# Minibinder variants against a CesT family protein from Succinivibrio

A methionine on a strand of the target plays a double role at this site: its backbone pairs with the binder's strand, while the binder's first helix rests against it. The target is a Tir chaperone protein (CesT) family protein from Succinivibrio, and the binder is a 63-residue minibinder.

Target sequence: MLKDQFAKVLDEFADLIQEDIYLDDNNSASFMVDDDIIININYLEQSDTIVMFSPVGSLGENGDAGKKAEALLKLNDIGCDVTGRVTLMLDPEVDLILAADRQSALGITSKDELSAWIEVLVKAVRSTREYFAVHFPVEE

Starting binder sequence: SYKIVRIQGMKDKKKRKEALLNMFYAFYGIDPEEADYTEEEQDQIVADLDKKLAYLQNKRGGQ

Co-folded model of the target and the binder:
């Protein structure tokens, strides 16, 4: 029921952007924004929850990894403007920082609401990357 | 104002390789103008990134 409603919202979004985006057999959809951000959308049937996540970057191999991990916690502060409502996390298996958010499928009823939510995640990814570029610049 | 491109089932191998290389540069903070990878190295980078993305989709997907 709610999954079918979300699938219809996703179809409307796909039509808006002129791309064939849909939930696959694993209840997942993925697409790229501006050639450098991948957005992953997952529908969790057990709770009718929509999860979005996007890889942000890596902690790297140099001696700054500890300070970068500390910065991730700082950026997760509820009062921090850089990421807003988006949560930052680390997947140590692939050494990637992820940005993620989740909400009930009841909260996404139109293509405009989905688009606005995707934009929130995209802005969090860009702001986090900008923060790291300023505070942990790559040595040359 | 965003350029959005489907990744699911992308068939153009050259376009897909280019997109994944751009993501690799962004993920690891590499300046594309300073990148000096051979075609063979680029193919390995793309293959490794494909594995990482598939892992993330499986681990954090709808299951």
């Amino acid at each position: 029921m709610l999954k079918d409603q979300f699938a219809k919202v996703l179809d409307e979004f796909a039509d808006l952007i002129q791309e064939d985006i849909y939930l696959d057999d694993n209840n997942s959809a993925s697409f790229m924004v501006d050639d450098d951000i991948i957005i992953n959308i997952n529908y969790l049937e057990q709770s009718d929850t929509i999860v979005m996540f996007s890889p942000v970057g890596s902690l790297g191999e140099n001696g700054d990894a500890g300070k970068k991990a500390e910065a991730l916690l700082k950026l997760n502060d509820i009062g921090c403007d850089v990421t807003g409502r988006v949560t930052l996390m680390l997947d140590p298996e692939v050494d990637l920082i992820l940005a993620a958010d989740r909400q009930s499928a009841l909260g996404i009823t139109s293509k405009d609401e989905l688009s606005a939510w995707i934009e929130v995640l995209v802005k969090a990814v860009r702001s986090t990357r900008e923060y790291f570029a300023v505070h942990f610049p790559v040595e040359e | 104002s965003y350029k959005i491109v489907r990744i699911q089932g992308m068939k153009d191998k050259k376009k897909r390789k280019e997109a994944l290389l751009n993501m690799f540069y962004a993920f690891y903070g590499i300046d594309p103008e300073e990148a000096d990878y051979t075609e063979e190295e680029q193919d390995q980078i793309v293959a490794d990134l494909d594995k990482k993305l598939a892992y993330l989709q499986n681990k954090r997907g709808g299951q």

That methionine is target Met32, and its backbone partner is binder Val5. The binder's first helix also reaches target Pro55 and Leu96, while its second lies across target Phe53, Asp91 and Val94. All structures and effects on binding are computed estimates, untested by experiment. Each variant is compared with the parent, meaning the best design up to that point.

1. Gln57Trp, in the second helix, leaves predicted binding about the same. The glutamine hydrogen-bonds to target Asn40, whereas tryptophan lies against target Ile38, Asn40 and Phe53. Binder Gly61 gains a backbone hydrogen bond to target Asn42, but binder Leu56 loses touch with Phe53, so gains and losses may cancel.

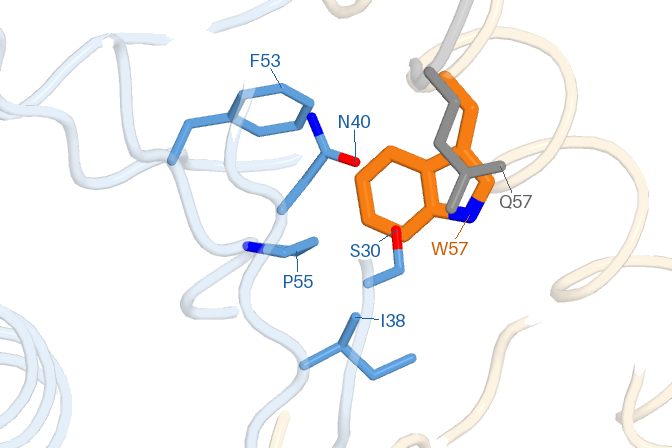
Gln57Trp, with the old side chain in gray, the new one in orange, and target residues including Ile38, Asn40 and Phe53 in blue. Here and below, any dashes link polar atoms that lie close in one sampled model; the text follows the consensus of the predictions, so the two can differ.

2. Arg6Ile, on the binder's strand, performs much like the parent in silico. A salt bridge with target Asp20 and a backbone hydrogen bond to target Glu19 give way to packing against Glu19 and Ile21. That packing may offset the lost polar bonds and the contacts shed by binder Ile7 and Gln8.

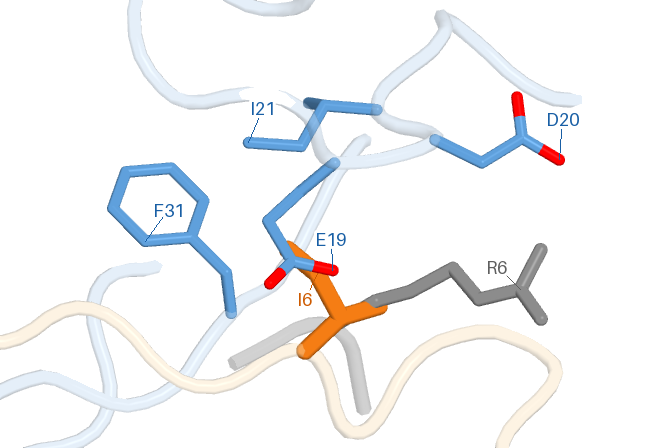
Arg6Ile beside target Glu19, Asp20 and Ile21.

3. With Tyr55Leu, predicted binding is essentially unchanged. This second-helix tyrosine hydrogen-bonds to target Asp91 and covers Glu93 and Val94 as well; leucine reaches only Val94. A new salt bridge from binder Lys59 to target Glu93 may compensate.

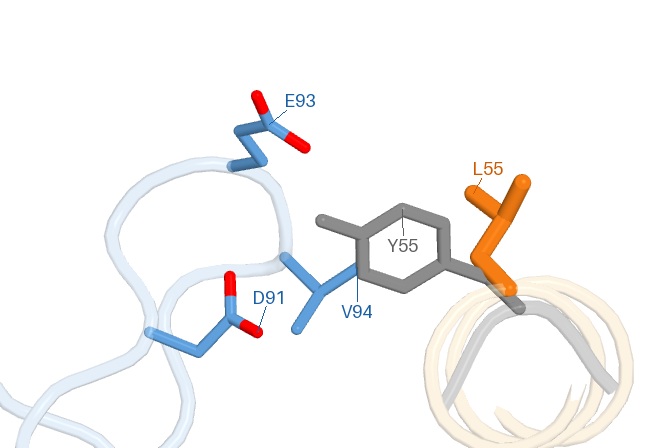
Tyr55Leu near target Asp91, Glu93 and Val94.

4. Phe27Arg, in the first helix, is a poorer predicted binder. Phenylalanine sits against target Pro55, Val56, Gly57 and Leu96, with its backbone bonded to that of target Ser58. The arginine cannot be placed reliably, so its contacts are unknown, though a charge plausibly suits this largely nonpolar patch badly.

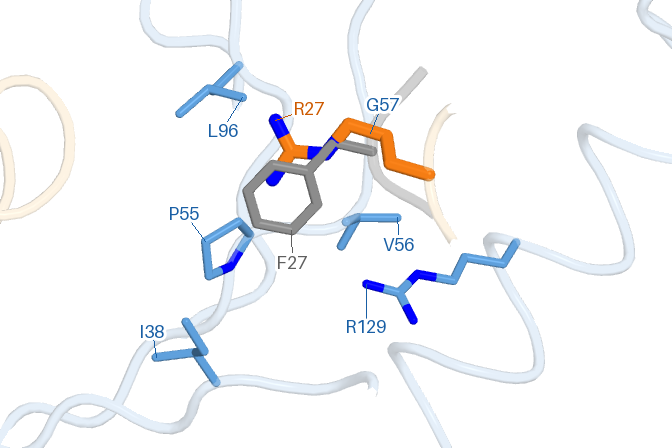
Phe27Arg with target Pro55, Val56, Gly57, Leu96 and Arg129.

5. Ile7Val, in the loop after the binder's strand, makes little computed difference. Valine still touches target Phe31 and Met32, suggesting that isoleucine's extra carbon adds little. Binder Gln8 loses its bond to target Ser28, and binder Leu56 its contact with target Phe53, at no evident cost.

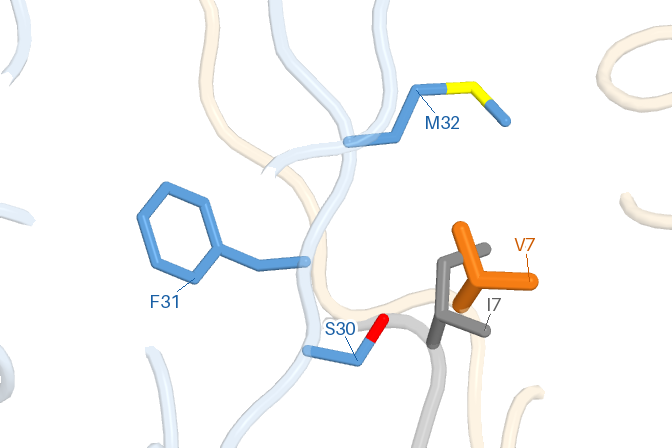
Ile7Val alongside target Ser30, Phe31 and Met32.

6. Gln57Tyr comes out level with the parent in silico. The hydrogen bond to target Asn40 is exchanged for one to target Asp24, apparently an even trade of polar partners.

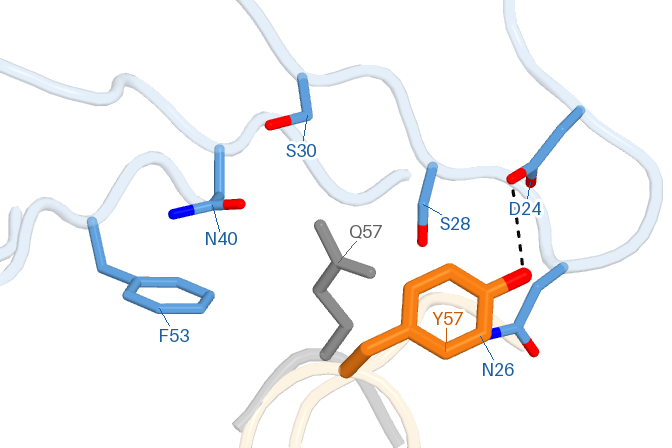
Gln57Tyr with target Asp24, Asn40 and Phe53.

7. Tyr2Phe, near the binder's amino terminus, is neither a better nor a poorer predicted binder. Both rings rest on target Val33, Glu119 and Val122, and phenylalanine also reaches Ile118. The hydroxyl seems dispensable, and the starting design remains the parent.

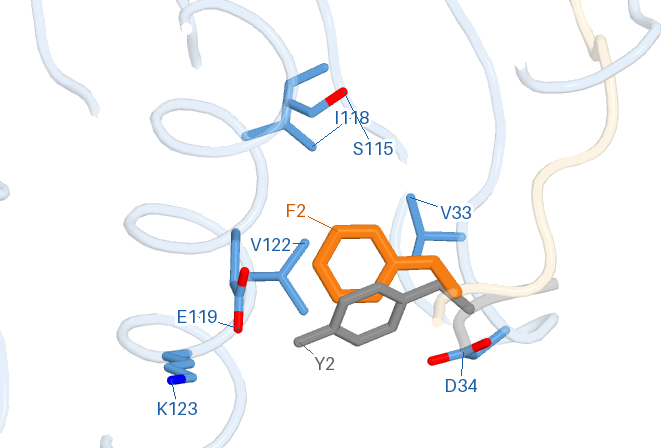
Tyr2Phe among target Val33, Ile118, Glu119 and Val122.

8. Ile7Met outperforms the parent in silico and is carried forward. Methionine keeps the contacts with target Phe31 and Met32, and adds both packing and backbone pairing with target Ser30. Binder Gln8 also bonds to the Ser30 backbone, although binder Ala19 loses contact with Met32. A flexible, unbranched side chain may let the loop settle closer and extend the strand pairing, which the beta-branched isoleucine and valine do not do.

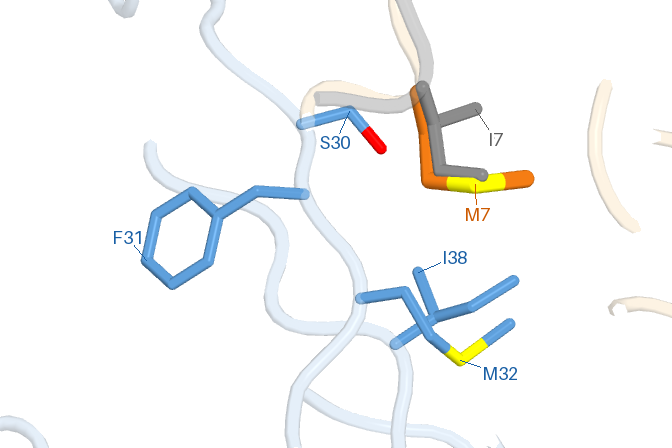
Ile7Met with target Ser30, Phe31, Met32 and Ile38.

9. Gln8Asn, in the same loop, roughly matches the new parent in predicted binding. The shorter amide keeps hydrogen bonds to the backbones of target Ser28 and Ser30, and trades the Tyr22 backbone for target Asp24. Binder Arg6 picks up contact with Tyr22. Either amide appears to suit this polar surface.

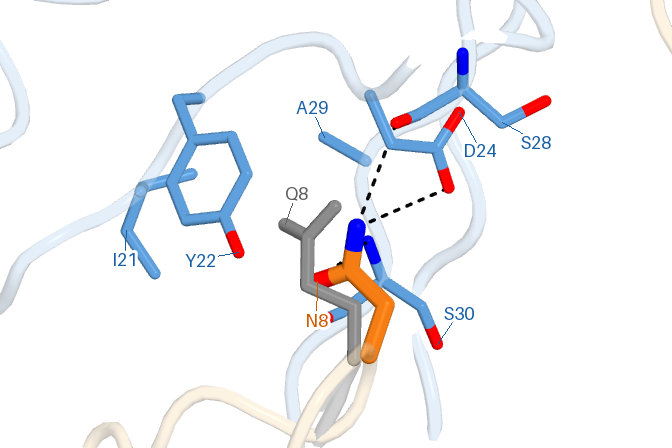
Gln8Asn near target Tyr22, Asp24, Ser28 and Ser30.

10. Asn22Asp, in the first helix, underperforms in silico. The neutral asparagine only grazes target Asp35 and Asp36, whereas aspartate brings a negative charge close to Asp35. Repulsion is the likely cause, although contacts also shift elsewhere, with binder Gln8 losing hydrogen bonds to target Ser28 and Ser30.

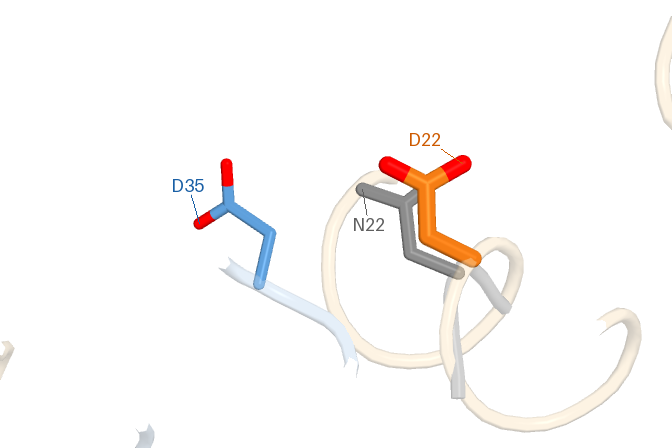
Asn22Asp next to target Asp35.

11. Lys52Gln, in the second helix, has no clear effect on predicted binding. Like lysine, glutamine hydrogen-bonds to the backbone of target Val94 and leans on Val94 and Leu96, so the positive charge seems unnecessary. Binder Tyr55 lets go of target Asp91 without an apparent penalty.

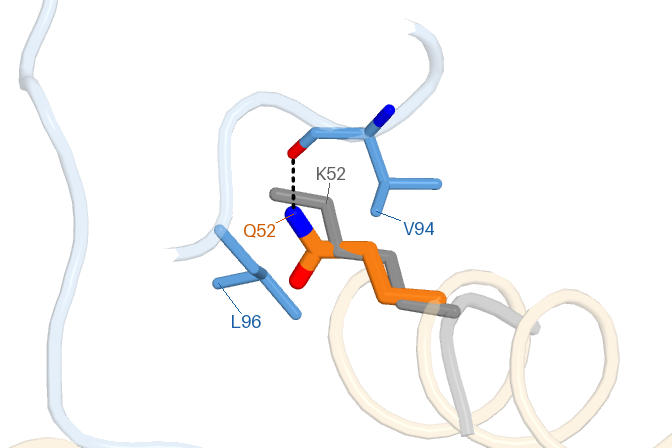
Lys52Gln beside target Val94 and Leu96.

12. Leu20Phe, in the first helix, is on a par with the parent in silico. Leucine just brushes target Ile38, and phenylalanine finds no lasting target partner. Despite some reshuffling of other contacts, this position looks peripheral.

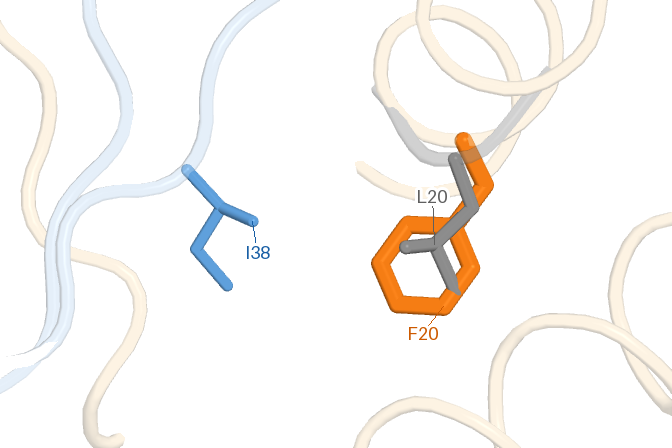
Leu20Phe with target Ile38.

13. Phe27Leu is a far better predicted binder and becomes the parent, which now carries Ile7Met/Phe27Leu. Leucine covers the same target residues, Pro55, Val56, Gly57 and Leu96, and restores the backbone bond to target Ser58 that the preceding parent lacks. Binder Arg6, Gln8 and Ala19 gain contacts, while binder Lys52 loses some. A smaller nonpolar side chain may seat the helix better, though such similar local contacts do not fully explain so large a gain.

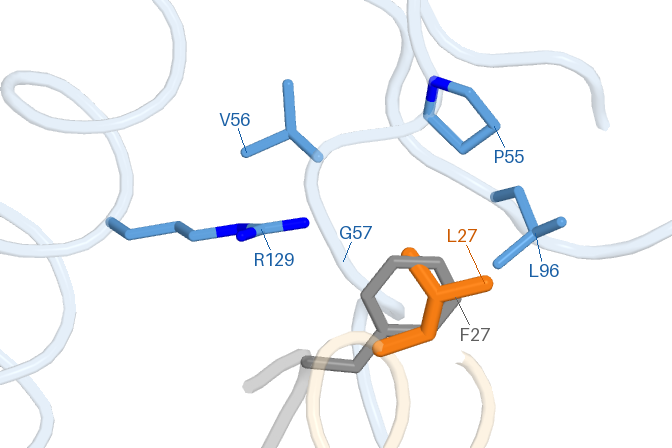
Phe27Leu among target Pro55, Val56, Gly57 and Leu96.

14. Gln57Thr gives a poorer predicted binder. In this parent, glutamine lies against target Ser28, Asn40 and Phe53, and hydrogen-bonds to target Asn42 and the backbones of Ala29 and Ile41. Threonine retains only the backbone hydrogen bond to Asn42. It is probably too short, which would fit the tolerance of tryptophan and tyrosine in the starting design; its beta branch also tends to disfavor a helix.

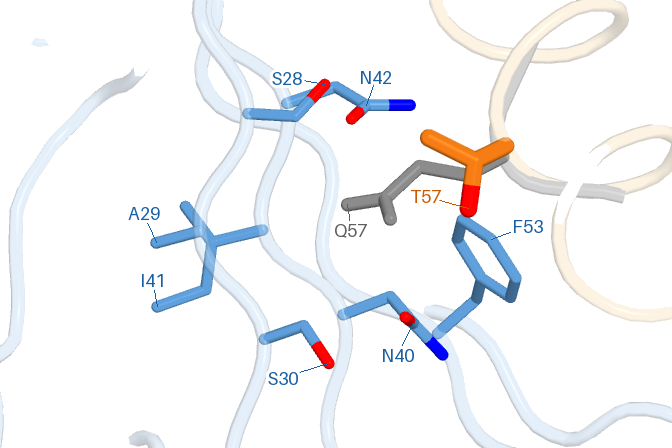
Gln57Thr with target Ala29, Asn40, Ile41, Asn42 and Phe53.

15. Leu56Trp, in the second helix, underperforms by a wide margin in silico. Leucine nestles among target Phe53, Asp91, Val94 and Leu98. Tryptophan gives up Asp91 and spreads onto target Pro55 and Leu96, while binder Leu27 loses Leu96 and binder Gln8 and Gln57 also shed contacts. The bulky ring may crowd a surface that the two helices share.

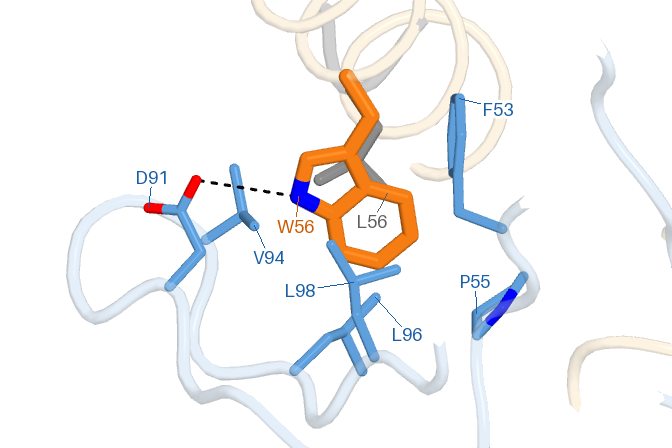
Leu56Trp amid target Phe53, Pro55, Val94, Leu96 and Leu98.

16. After Tyr2Arg, predicted binding stays about where it was. Arginine keeps the contact with target Val33 but not Val122, and replaces tyrosine's hydrogen bond to target Glu119 with salt bridges to Glu119 and Asp34. Lost packing and the nearby positive charge of target Arg126 may cancel that attraction.

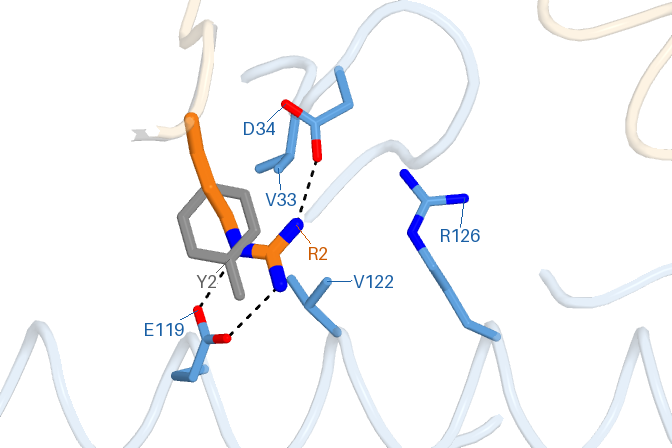
Tyr2Arg near target Val33, Asp34, Glu119 and Arg126.

17. Leu56Val holds even with the parent in silico. Valine still meets target Phe53 and Asp91 but falls short of Val94 and Leu98, and binder Leu27 and Tyr28 lose contact with target Leu96. The position seems to tolerate missing volume much better than excess volume.

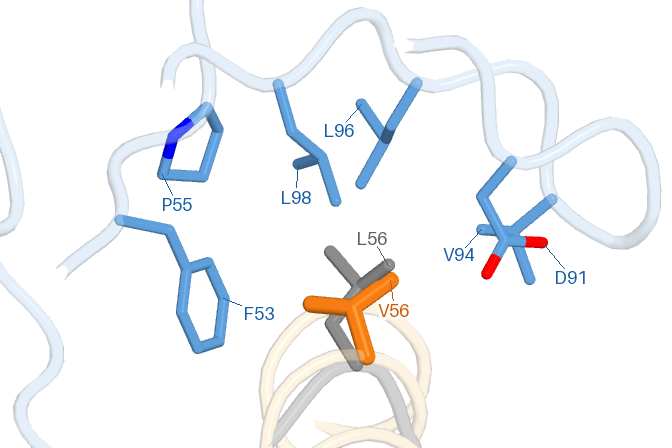
Leu56Val with target Phe53, Asp91, Val94 and Leu98.

18. Met23Leu, in the first helix, yields a better predicted binder and is kept in the parent. Methionine touches target Met32, Asp36, Ile37 and Ile38; leucine touches just Met32 and Ile38, and binder Ala19 loses Met32. The contacts alone do not explain the gain. Leucine may fit this nonpolar spot with less flexibility to surrender.

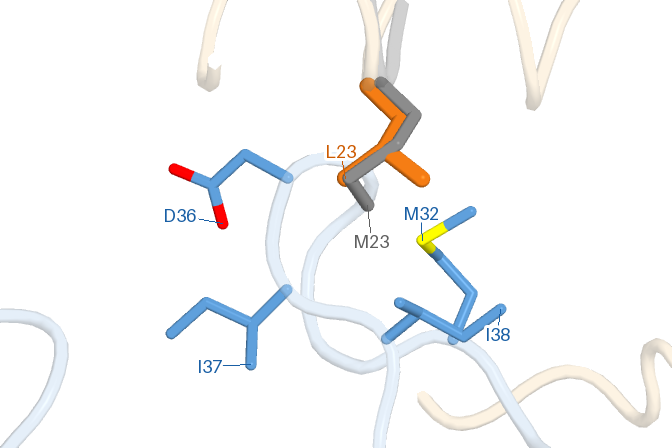
Met23Leu beside target Met32, Asp36, Ile37 and Ile38.

19. Lys52Leu underperforms the parent in silico and is not retained. Lysine here contacts target Val94, and leucine adds Leu96, but binder Arg6 shifts from target Ile21 toward Asp20, binder Met7 loses target Ile38, and binder Gln8 loses backbone pairing with target Ser30. Since glutamine is tolerated, the position may prefer a polar tip, though the local contacts offer no clear cause.

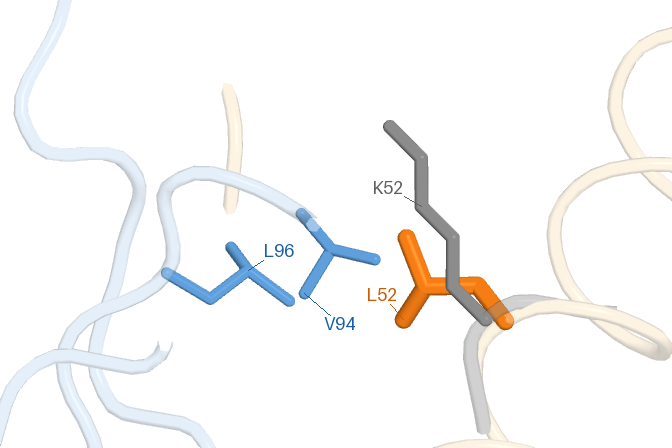
Lys52Leu near target Val94 and Leu96.

The best design overall is Ile7Met/Met23Leu/Phe27Leu. It is a far better predicted binder than the start, and its interface is modeled with confidence.

Final binder sequence: SYKIVRMQGMKDKKKRKEALLNLFYALYGIDPEEADYTEEEQDQIVADLDKKLAYLQNKRGGQ

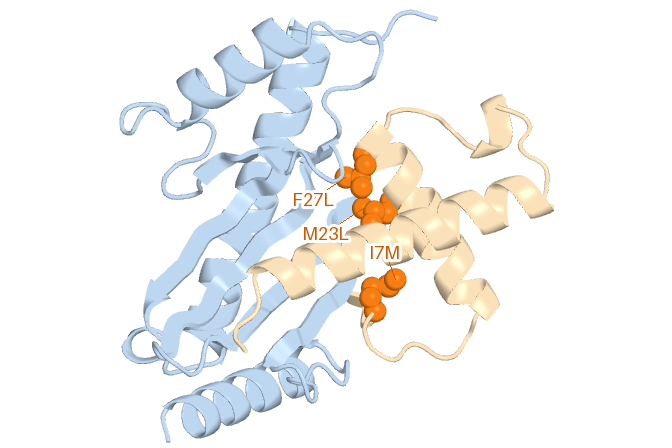
The final complex, with the target in pale blue, the binder in pale orange, and the Ile7Met/Met23Leu/Phe27Leu side chains as orange spheres.

Against this target, the predictions favor a binder whose backbone pairs with target Ser30, Met32 and Asp34. Flexible methionine at binder position 7 suits that arrangement better than isoleucine or valine, and either amide at position 8 can bond to the target backbone. On the first helix they favor compact nonpolar side chains: leucine at 23 against target Met32 and Ile38 and, above all, leucine at 27 against target Pro55, Val56, Gly57 and Leu96.

On the second helix, the predictions favor a modest aliphatic residue at 56 beside target Phe53, a side chain with reach at 57, such as glutamine, and a long polar one at 52. Binder Lys59 and Arg60 form salt bridges with target Asp91, though no variant tests them. Binder positions 2, 6, 20 and 55 accept the replacements tried. The choices predicted to weaken binding are arginine at 27, a negative charge at 22 near target Asp35, threonine at 57, leucine at 52 and especially the bulk of tryptophan at 56.